# Minibinder variants against bacterial D-aminoacyl-tRNA deacylase

The binder, an 89-residue miniprotein, covered the strands near the C-terminus of bacterial D-aminoacyl-tRNA deacylase, along with a neighbouring short helix and loop.

Target sequence: MVALVQRVSEAAVEIDGAPVGAIEHGLLILLGVHEDDTRTESAWCAEKCARLRVFPDADGKMDESLLDTGGDALVVPQFTLYGDTSVGNRPSFTEAAPPDRADRLYEHFVRELEGHLGQDVPTGEFGAMMDVRLTNDGPVTLWVERRADE

Starting binder: MEMIVPKGPSTNTIRLGPFVFAIEQRVPDNPEKYKELKEYVREVDTKDFAVSMGVEDGELVFNIEVVRAIPRGIAKAVLIAAKLASIAS

Modelled complex:
Amino acid sequence: MVALVQRVSEAAVEIDGAPVGAIEHGLLILLGVHEDDTRTESAWCAEKCARLRVFPDADGKMDESLLDTGGDALVVPQFTLYGDTSVGNRPSFTEAAPPDRADRLYEHFVRELEGHLGQDVPTGEFGAMMDVRLTNDGPVTLWVERRADE
Amino acid sequence: MEMIVPKGPSTNTIRLGPFVFAIEQRVPDNPEKYKELKEYVREVDTKDFAVSMGVEDGELVFNIEVVRAIPRGIAKAVLIAAKLASIAS
């Protein structure tokens, strides 16, 4: 499972110009589900995202997490995170989980993250064309990855 | 885990779909940086990424599109956007 994490002062997801989820100060998380992922990788990635020390403390040091700040998270599904066209001209998603399983593990990630944060986590819509507007804060960008075979 | 910490705030619009990942990035205009920005755009505008630069309403506008799905291609596209914002600041 991979989470591409961005620190934001605001973010929103729109589908056909209609808002479907929004946050202010917090983390935008683009989530990709691997074909070998289980609830173990999902739970690990959710806890890691909740505990990332990427927010400034009173001294301006990167030492606070979402848990420490009470900041929000916006989770957007992105199955193209595991896309590969290196073999041909047609996109290959051989490492991406099948859509039904990817959607279940995406939902599991969101529930695990809500459990850590003690609040609702806004989401995009799995399989939709989405416009994600954000204002980077910093910017701070992290690649969080957990593989089942490691 | 990779940490990318470029300078300065920027406004991004990310278009996401089953086969689409594109970033529109807007930063304050900085004509003193045009040479360096154009050189970097030329370097990263490849068979894997379509990258362009323009000016609209006193803003530098960058467009970054993932043309081919490659390992960590989305993270690389976000890194390109962050580097452009850093050069422009």
């Amino acid at each position: 499972m991979v989470a591409l994490v961005q620190r934001v002062s605001e973010a929103a997801v729109e589908i056909d110009g209609a808002p479907v989820g929004a946050i202010e100060h917090g983390l935008l998380i683009l989530l990709g589900v691997h074909e070998d992922d289980t609830r173990t990788e999902s739970a690990w990635c959710a806890e890691k995202c909740a505990r990332l020390r990427v927010f400034p403390d009173a001294d301006g040091k990167m030492d606070e997490s979402l848990l420490d700040t009470g900041g929000d998270a916006l989770v957007v599904p992105q199955f193209t995170l595991y896309g590969d066209t290196s073999v041909g001209n047609r996109p290959s998603f051989t490492e991406a989980a099948p859509p039904d399983r990817a959607d279940r593990l995406y939902e599991h990630f969101v529930r695990e993250l809500e459990g850590h944060l003690g609040q609702d986590v806004p989401t995009g819509e799995f399989g939709a064309m989405m416009d994600v507007r954000l204002t980077n804060d910093g910017p701070v960008t992290l690649w969080v990855e957990r593989r089942a075979d490691e | 885990m990779e940490m990318i910490v470029p300078k300065g705030p920027s406004t991004n619009t990310i278009r996401l779909g089953p086969f689409v990942f594109a970033i529109e990035q807007r930063v304050p205009d900085n004509p003193e940086k045009y040479k360096e920005l154009k050189e970097y755009v030329r370097e990263v505008d490849t068979k894997d990424f379509a990258v362009s630069m323009g000016v609209e309403d006193g803003e530098l506008v960058f467009n970054i599109e993932v043309v081919r799905a490659i390992p960590r291609g989305i993270a690389k596209a976000v890194l390109i956007a962050a580097k452009l914002a850093s050069i422009a600041s």

The binder's first two strands paired with the target backbone between Met130 and Trp143, and its second helix lay against target Leu4, Gln78, Thr80, Leu81 and Trp143. All structures and outcomes came from computation, and none was measured experimentally. Each trial was made from and compared with the current lead, initially the starting binder.

Trial 1. Mutating glycine 17 to arginine was predicted to make binding worse. This second-strand glycine had only grazed target Gln78, Thr80, Ala128 and Met129. The variant could not be placed reliably on the target, so contacts offered no explanation.

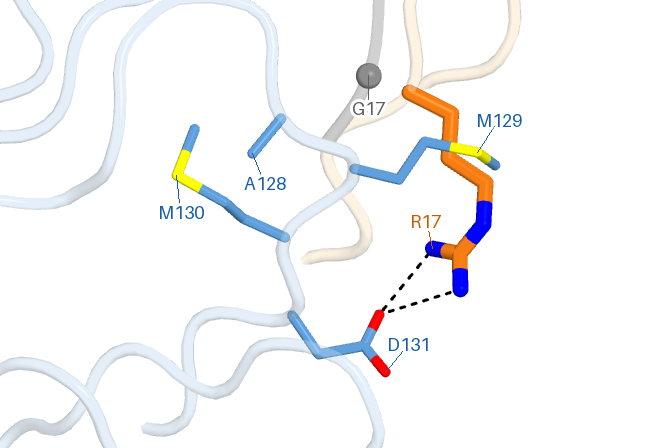
Glycine 17 to arginine, with the old residue gray, the new one orange and target Ala128, Met129, Met130 and Asp131 blue. Dashes in these pictures mark polar contacts in a single prediction; a bond that most other predictions lack is treated as absent in the text.

Trial 2. Glutamate 2 to phenylalanine and isoleucine 4 to methionine together left predicted binding about the same. In the binder's first strand, Phe2 exchanged a backbone hydrogen bond with target Trp143 for packing against it. Met4 kept the backbone bond to target Thr141 but lost the packing there.

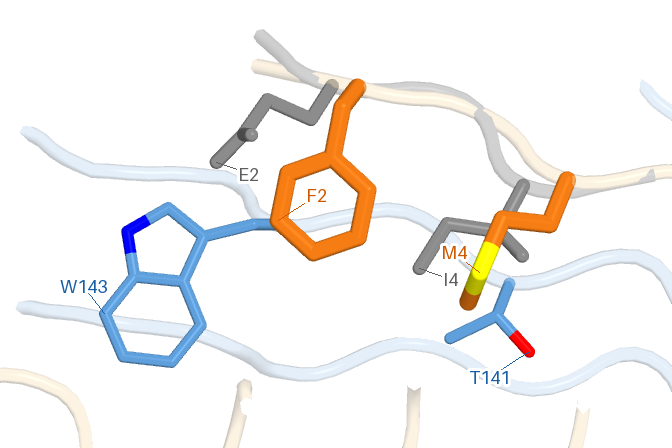
Glutamate 2 to phenylalanine and isoleucine 4 to methionine, beside target Thr141 and Trp143.

Trial 3. With alanine 69 changed to phenylalanine, the design was predicted to bind better and became the current lead. This loop residue kept its hydrogen bonds to target Thr85, while its packing moved from target Gly83 and Asp84 to Thr80 and Thr85. The ring probably covered threonine surface that a methyl group could not reach.

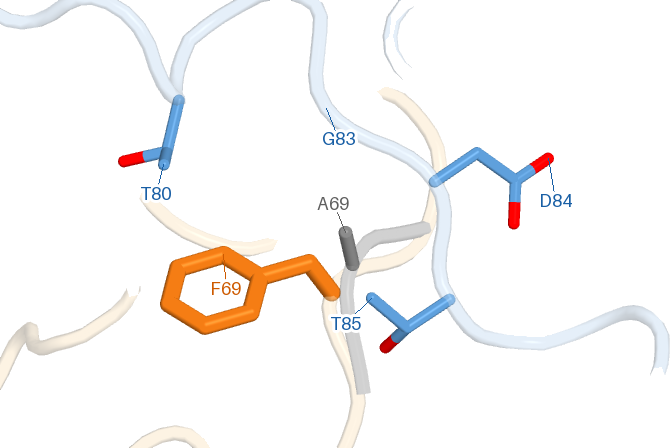
Alanine 69 to phenylalanine, with target Thr80, Gly83, Asp84 and Thr85.

Trial 4. Combining valine 5 to phenylalanine with isoleucine 70 to lysine made little difference to predicted binding. Neither position had been firmly engaged. Binder Phe5 now rested on target Val140 and Lys70 on target Ser86, without evident benefit.

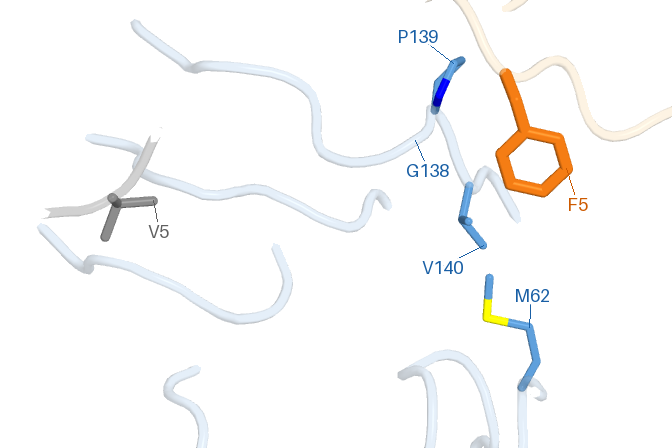
Valine 5 to phenylalanine near target Met62 and Val140, with the old binder overlaid on the new pose.

Trial 5. Proline 6 to leucine and proline 9 to arginine gave a design predicted to bind far better, which became the current lead. In the loop between the binder's first two strands, Leu6 gained packing and a backbone hydrogen bond with target Pro139, and Arg9 settled against target Thr135. Binder Met1 also reached target Val144, and Val5 reached target Met62 and Val140. Proline restricts the backbone and lacks an amide hydrogen, so replacing it may have let the loop fit more closely. Neither mutation was tested alone.

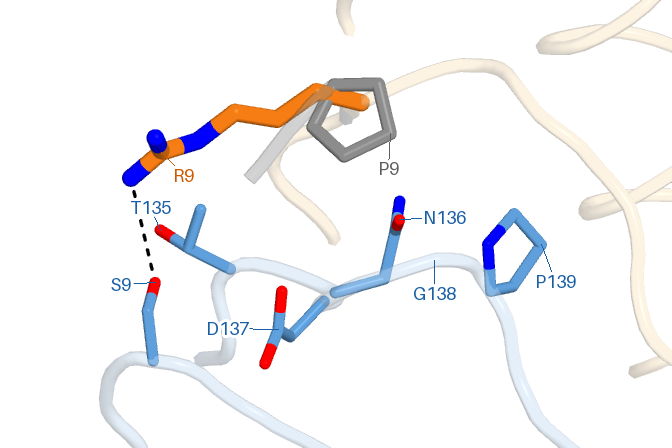
Proline 9 to arginine, with target Ser9 and Thr135 through Pro139.

Trial 6. A variant with proline 18 to threonine and phenylalanine 69 to tyrosine was predicted to bind worse. Binder Thr18 lost the proline's faint contacts with target Gly127 through Met129. Tyr69 kept the phenylalanine's contacts and added target Gly83 and Asp84. A looser loop or a poorly accommodated hydroxyl could have been responsible.

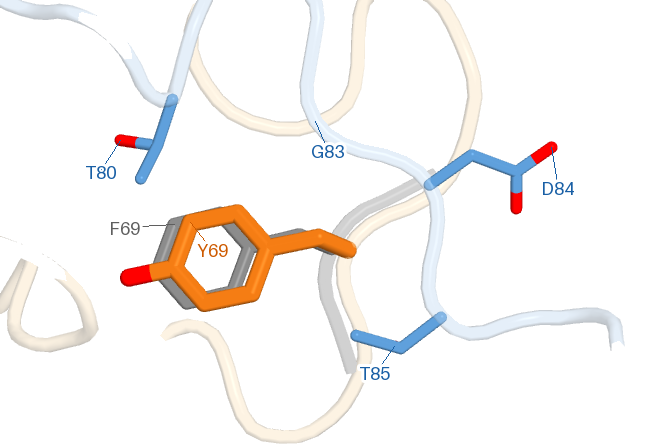
Phenylalanine 69 to tyrosine, with target Thr80, Gly83, Asp84 and Thr85.

Trial 7. Changing isoleucine 70 to threonine left predicted binding essentially unchanged. Both side chains only skimmed the target loop around Gly83 and Ser86, suggesting that this position contributed little.

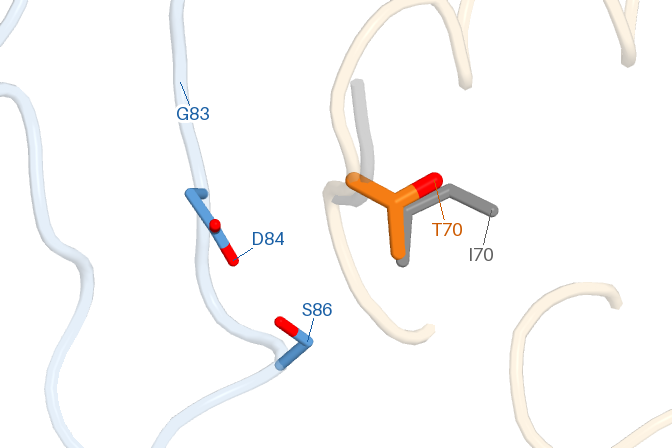
Isoleucine 70 to threonine, near target Gly83, Asp84 and Ser86.

Trial 8. Glutamate 2 to arginine, paired with isoleucine 74 to valine, worsened predicted binding. Binder Arg2 retained the backbone bond to target Trp143. In the second helix, Val74 held target Leu81 but lost Gln78 and Thr80, while binder Ala75 and Ala82 lost target Leu4 and Pro139, respectively. Reduced helix packing seemed the likelier cause, though the mutations were not separated.

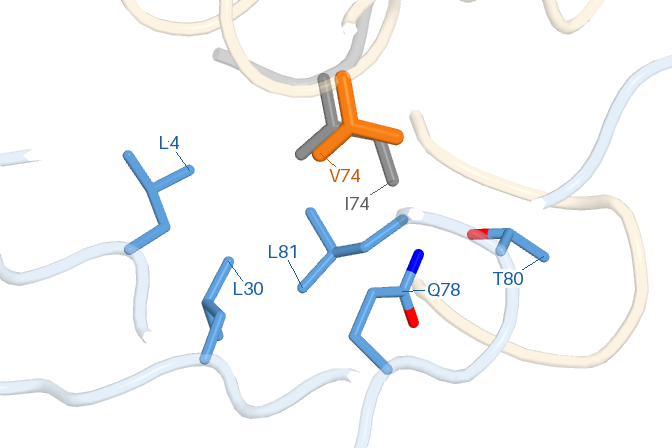
Isoleucine 74 to valine, among target Leu4, Leu30, Gln78, Thr80 and Leu81.

Trial 9. After mutation of serine 10 to glutamate, the design was predicted to bind far worse. This second-strand residue still bonded to target Asn136 and now pressed against it, but lost a hydrogen bond involving the backbone. Binder Met1, Met3 and Arg9 also lost packing contacts. The longer, charged side chain may have disturbed the fit of the strands.

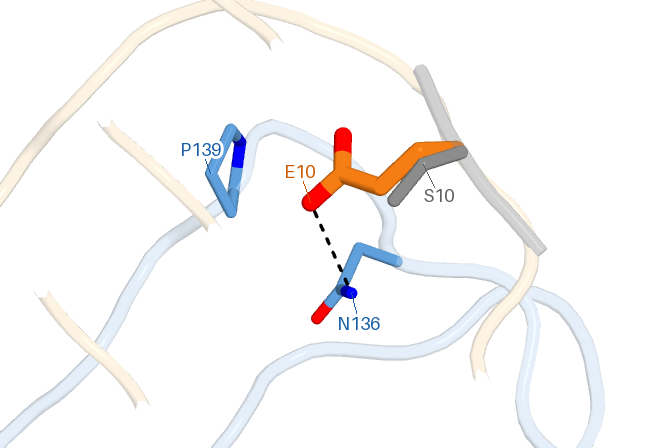
Serine 10 to glutamate, beside target Asn136 and Pro139.

Trial 10. The combination of leucine 6 to arginine and arginine 9 to lysine was predicted to bind about equally well. Binder Arg6 preserved the backbone bond and packing with target Pro139, while Lys9 lost target Thr135. This suggested that the gain in trial 5 owed more to removing proline than to the particular replacements.

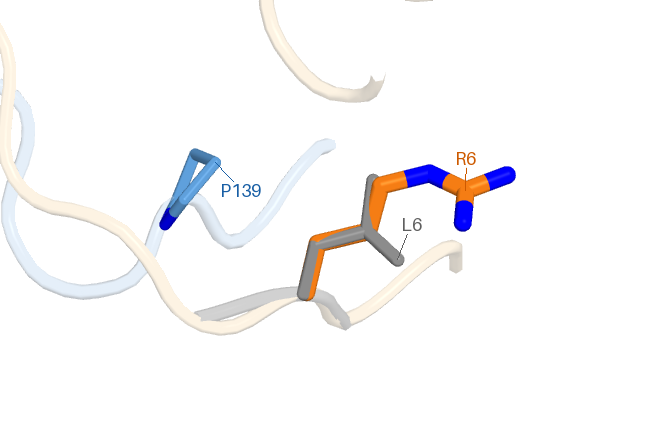
Leucine 6 to arginine, beside target Pro139.

Trial 11. Mutating glutamate 2 to isoleucine and glycine 8 to serine made predicted binding far worse. Binder position 2 lost its backbone bond to target Trp143, position 8 lost its bonds to target Asn136 and Gly138, and binder Met1 and Met3 lost some packing. The loop may have needed a conformation accessible mainly to glycine, but either mutation could have contributed.

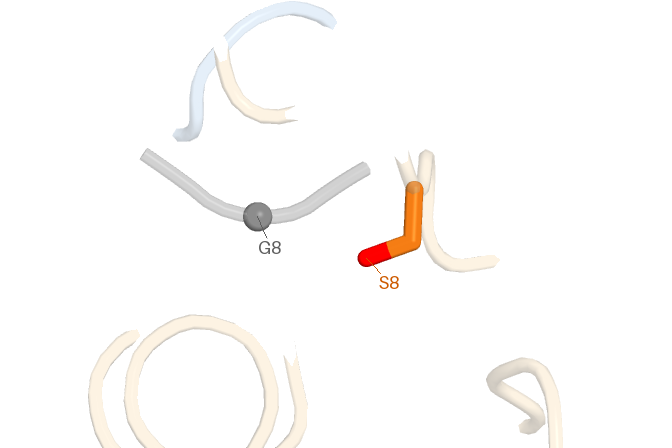
Glycine 8 to serine, with the old binder overlaid on the new pose and no target residue near enough to draw.

Trial 12. The serine 10 to alanine variant was predicted to bind worse. Alanine kept only the backbone pairing with target Asn136, losing the other hydrogen bonds. Together with the glutamate result, this suggested that the site favored both small size and a hydroxyl.

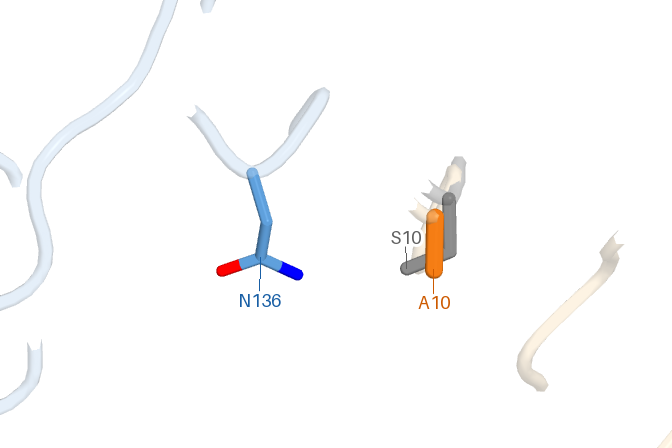
Serine 10 to alanine, beside target Asn136.

Trial 13. Alanine 75 to leucine produced a design predicted to bind better, and it became the current lead. This helix residue stayed against target Trp143 but lost target Leu4, and no new contact accounted for the gain. Leucine may have covered the tryptophan's ring more fully.

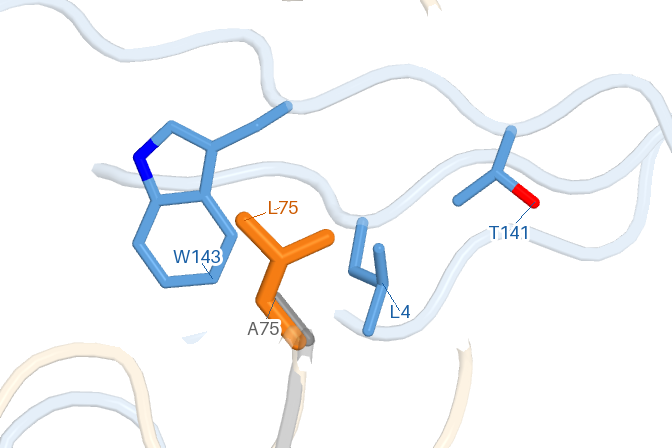
Alanine 75 to leucine, with target Leu4, Thr141 and Trp143.

Trial 14. With leucine 75 changed to proline, the binder was predicted to bind far worse. Proline touched target Leu4 and Trp143, as alanine had, so the contacts did not explain the loss. It probably strained the binder's helix, where it could not donate a backbone hydrogen bond.

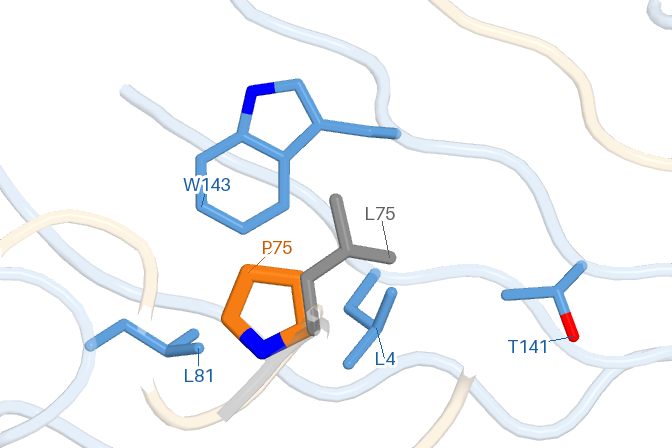
Leucine 75 to proline, with target Leu4, Leu81, Thr141 and Trp143.

Trial 15. Serine 10 to glutamate, now in the lead carrying Leu75, again made predicted binding far worse. Glutamate lay against target Asn136 with none of serine's hydrogen bonds, and binder Met1 and Met3 lost target Leu52 and Met62, respectively. As before, the disturbance seemed to spread to the first strand.

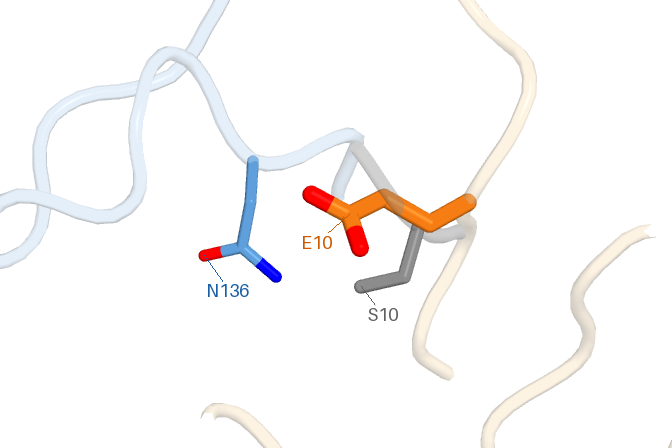
Serine 10 to glutamate, next to target Asn136.

Trial 16. Mutating leucine 60 to isoleucine had no clear effect on predicted binding. At this position in the binder's fifth strand, neither residue made lasting contact with the target.

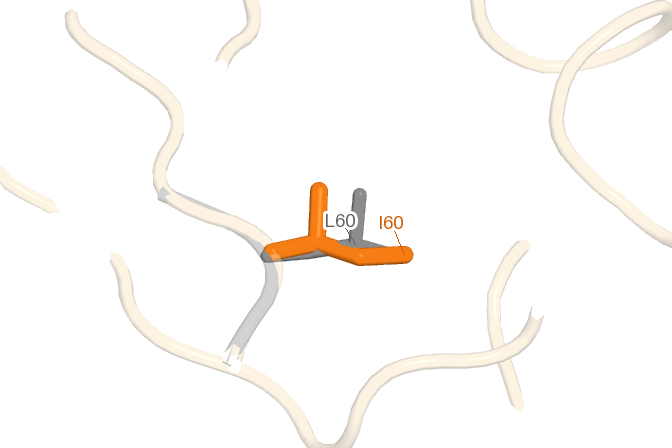
Leucine 60 to isoleucine, with no target residue near enough to draw.

Trial 17. The isoleucine 14 to methionine variant was predicted to bind about as well as the current lead. Methionine kept the second strand's backbone bond to target Val132 and its contact with Leu134. Added packing against Val132 brought no evident advantage.

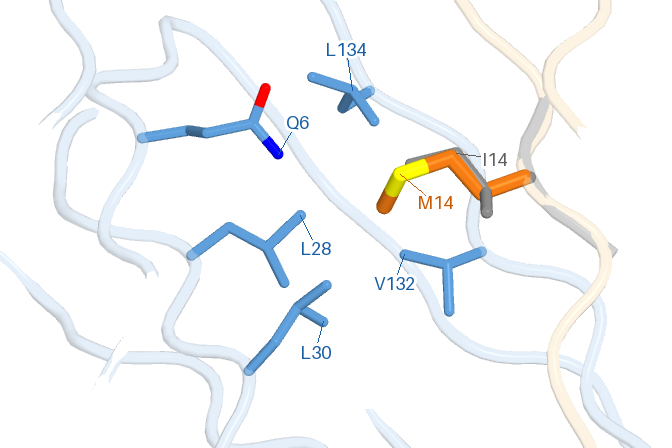
Isoleucine 14 to methionine, among target Gln6, Leu28, Leu30, Val132 and Leu134.

Trial 18. Changing methionine 3 to glutamate led to worse predicted binding. This first-strand residue kept target Leu142 but lost Met62, and binder Leu79 lost target Thr141. A carboxylate probably suited this hydrophobic patch poorly, and a salt bridge gained between binder Arg72 and target Glu145 did not compensate.

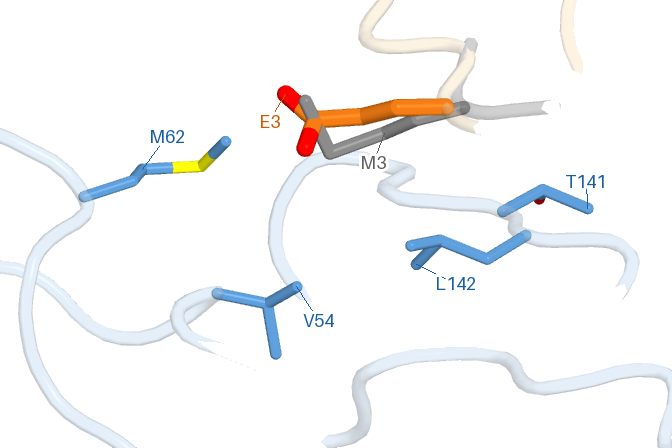
Methionine 3 to glutamate, with target Val54, Met62, Thr141 and Leu142.

Trial 19. Isoleucine 14 to tryptophan left predicted binding much as it was. Tryptophan kept isoleucine's contacts and extended to target Gln6, Leu28 and Leu30, while binder Val78 lost target Gln6. The site appeared to accept extra bulk without rewarding it.

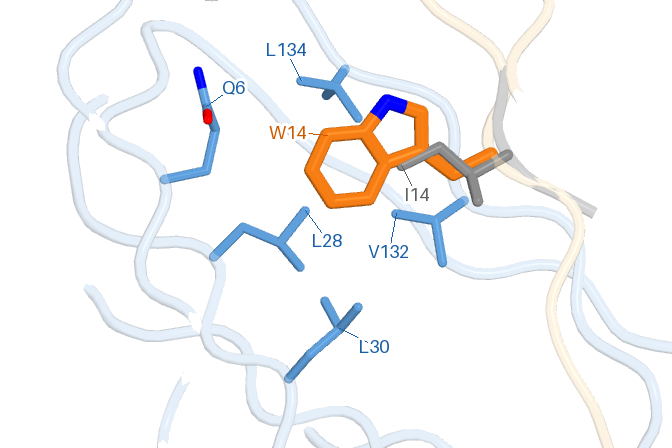
Isoleucine 14 to tryptophan, among target Gln6, Leu28, Leu30, Val132 and Leu134.

The best design overall was that of trial 13, which was predicted to bind far better than the start. It carried proline 6 to leucine, proline 9 to arginine, alanine 69 to phenylalanine and alanine 75 to leucine.

Final binder: MEMIVLKGRSTNTIRLGPFVFAIEQRVPDNPEKYKELKEYVREVDTKDFAVSMGVEDGELVFNIEVVRFIPRGILKAVLIAAKLASIAS

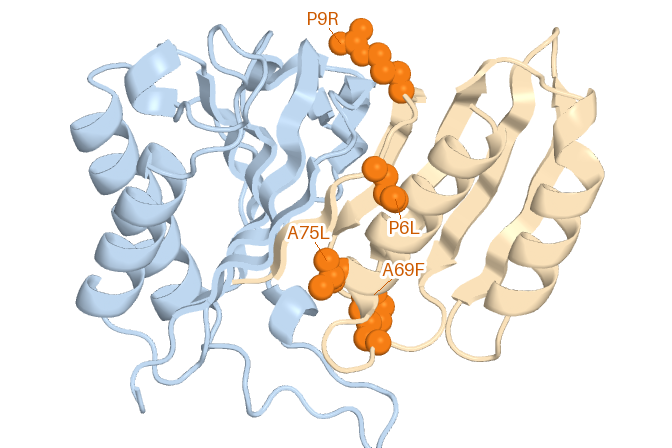
The final complex, with the target pale blue, the binder pale orange and the side chains that differ from the start as orange spheres.

Against this target, the predictions favored backbone pairing along target Met130 to Trp143, supplied by binder residues 2 to 16. That stretch did best with hydrophobic Met3, flexible Gly8, a small hydroxyl side chain at position 10 facing target Asn136, and the prolines at 6 and 9 replaced. Elsewhere, they favored substantial nonpolar side chains on the binder: Phe69 against target Thr80 and Thr85, Ile74 against target Gln78, Thr80 and Leu81, and Leu75 against target Trp143. The support for Gly8, Ile74 and the proline replacements came only from paired mutations.

Binder position 14 tolerated larger hydrophobic residues, and position 70 tolerated polar ones. The predictions argued against glutamate at binder position 3 or 10, alanine at 10, arginine at 17 and proline in the helix at 75.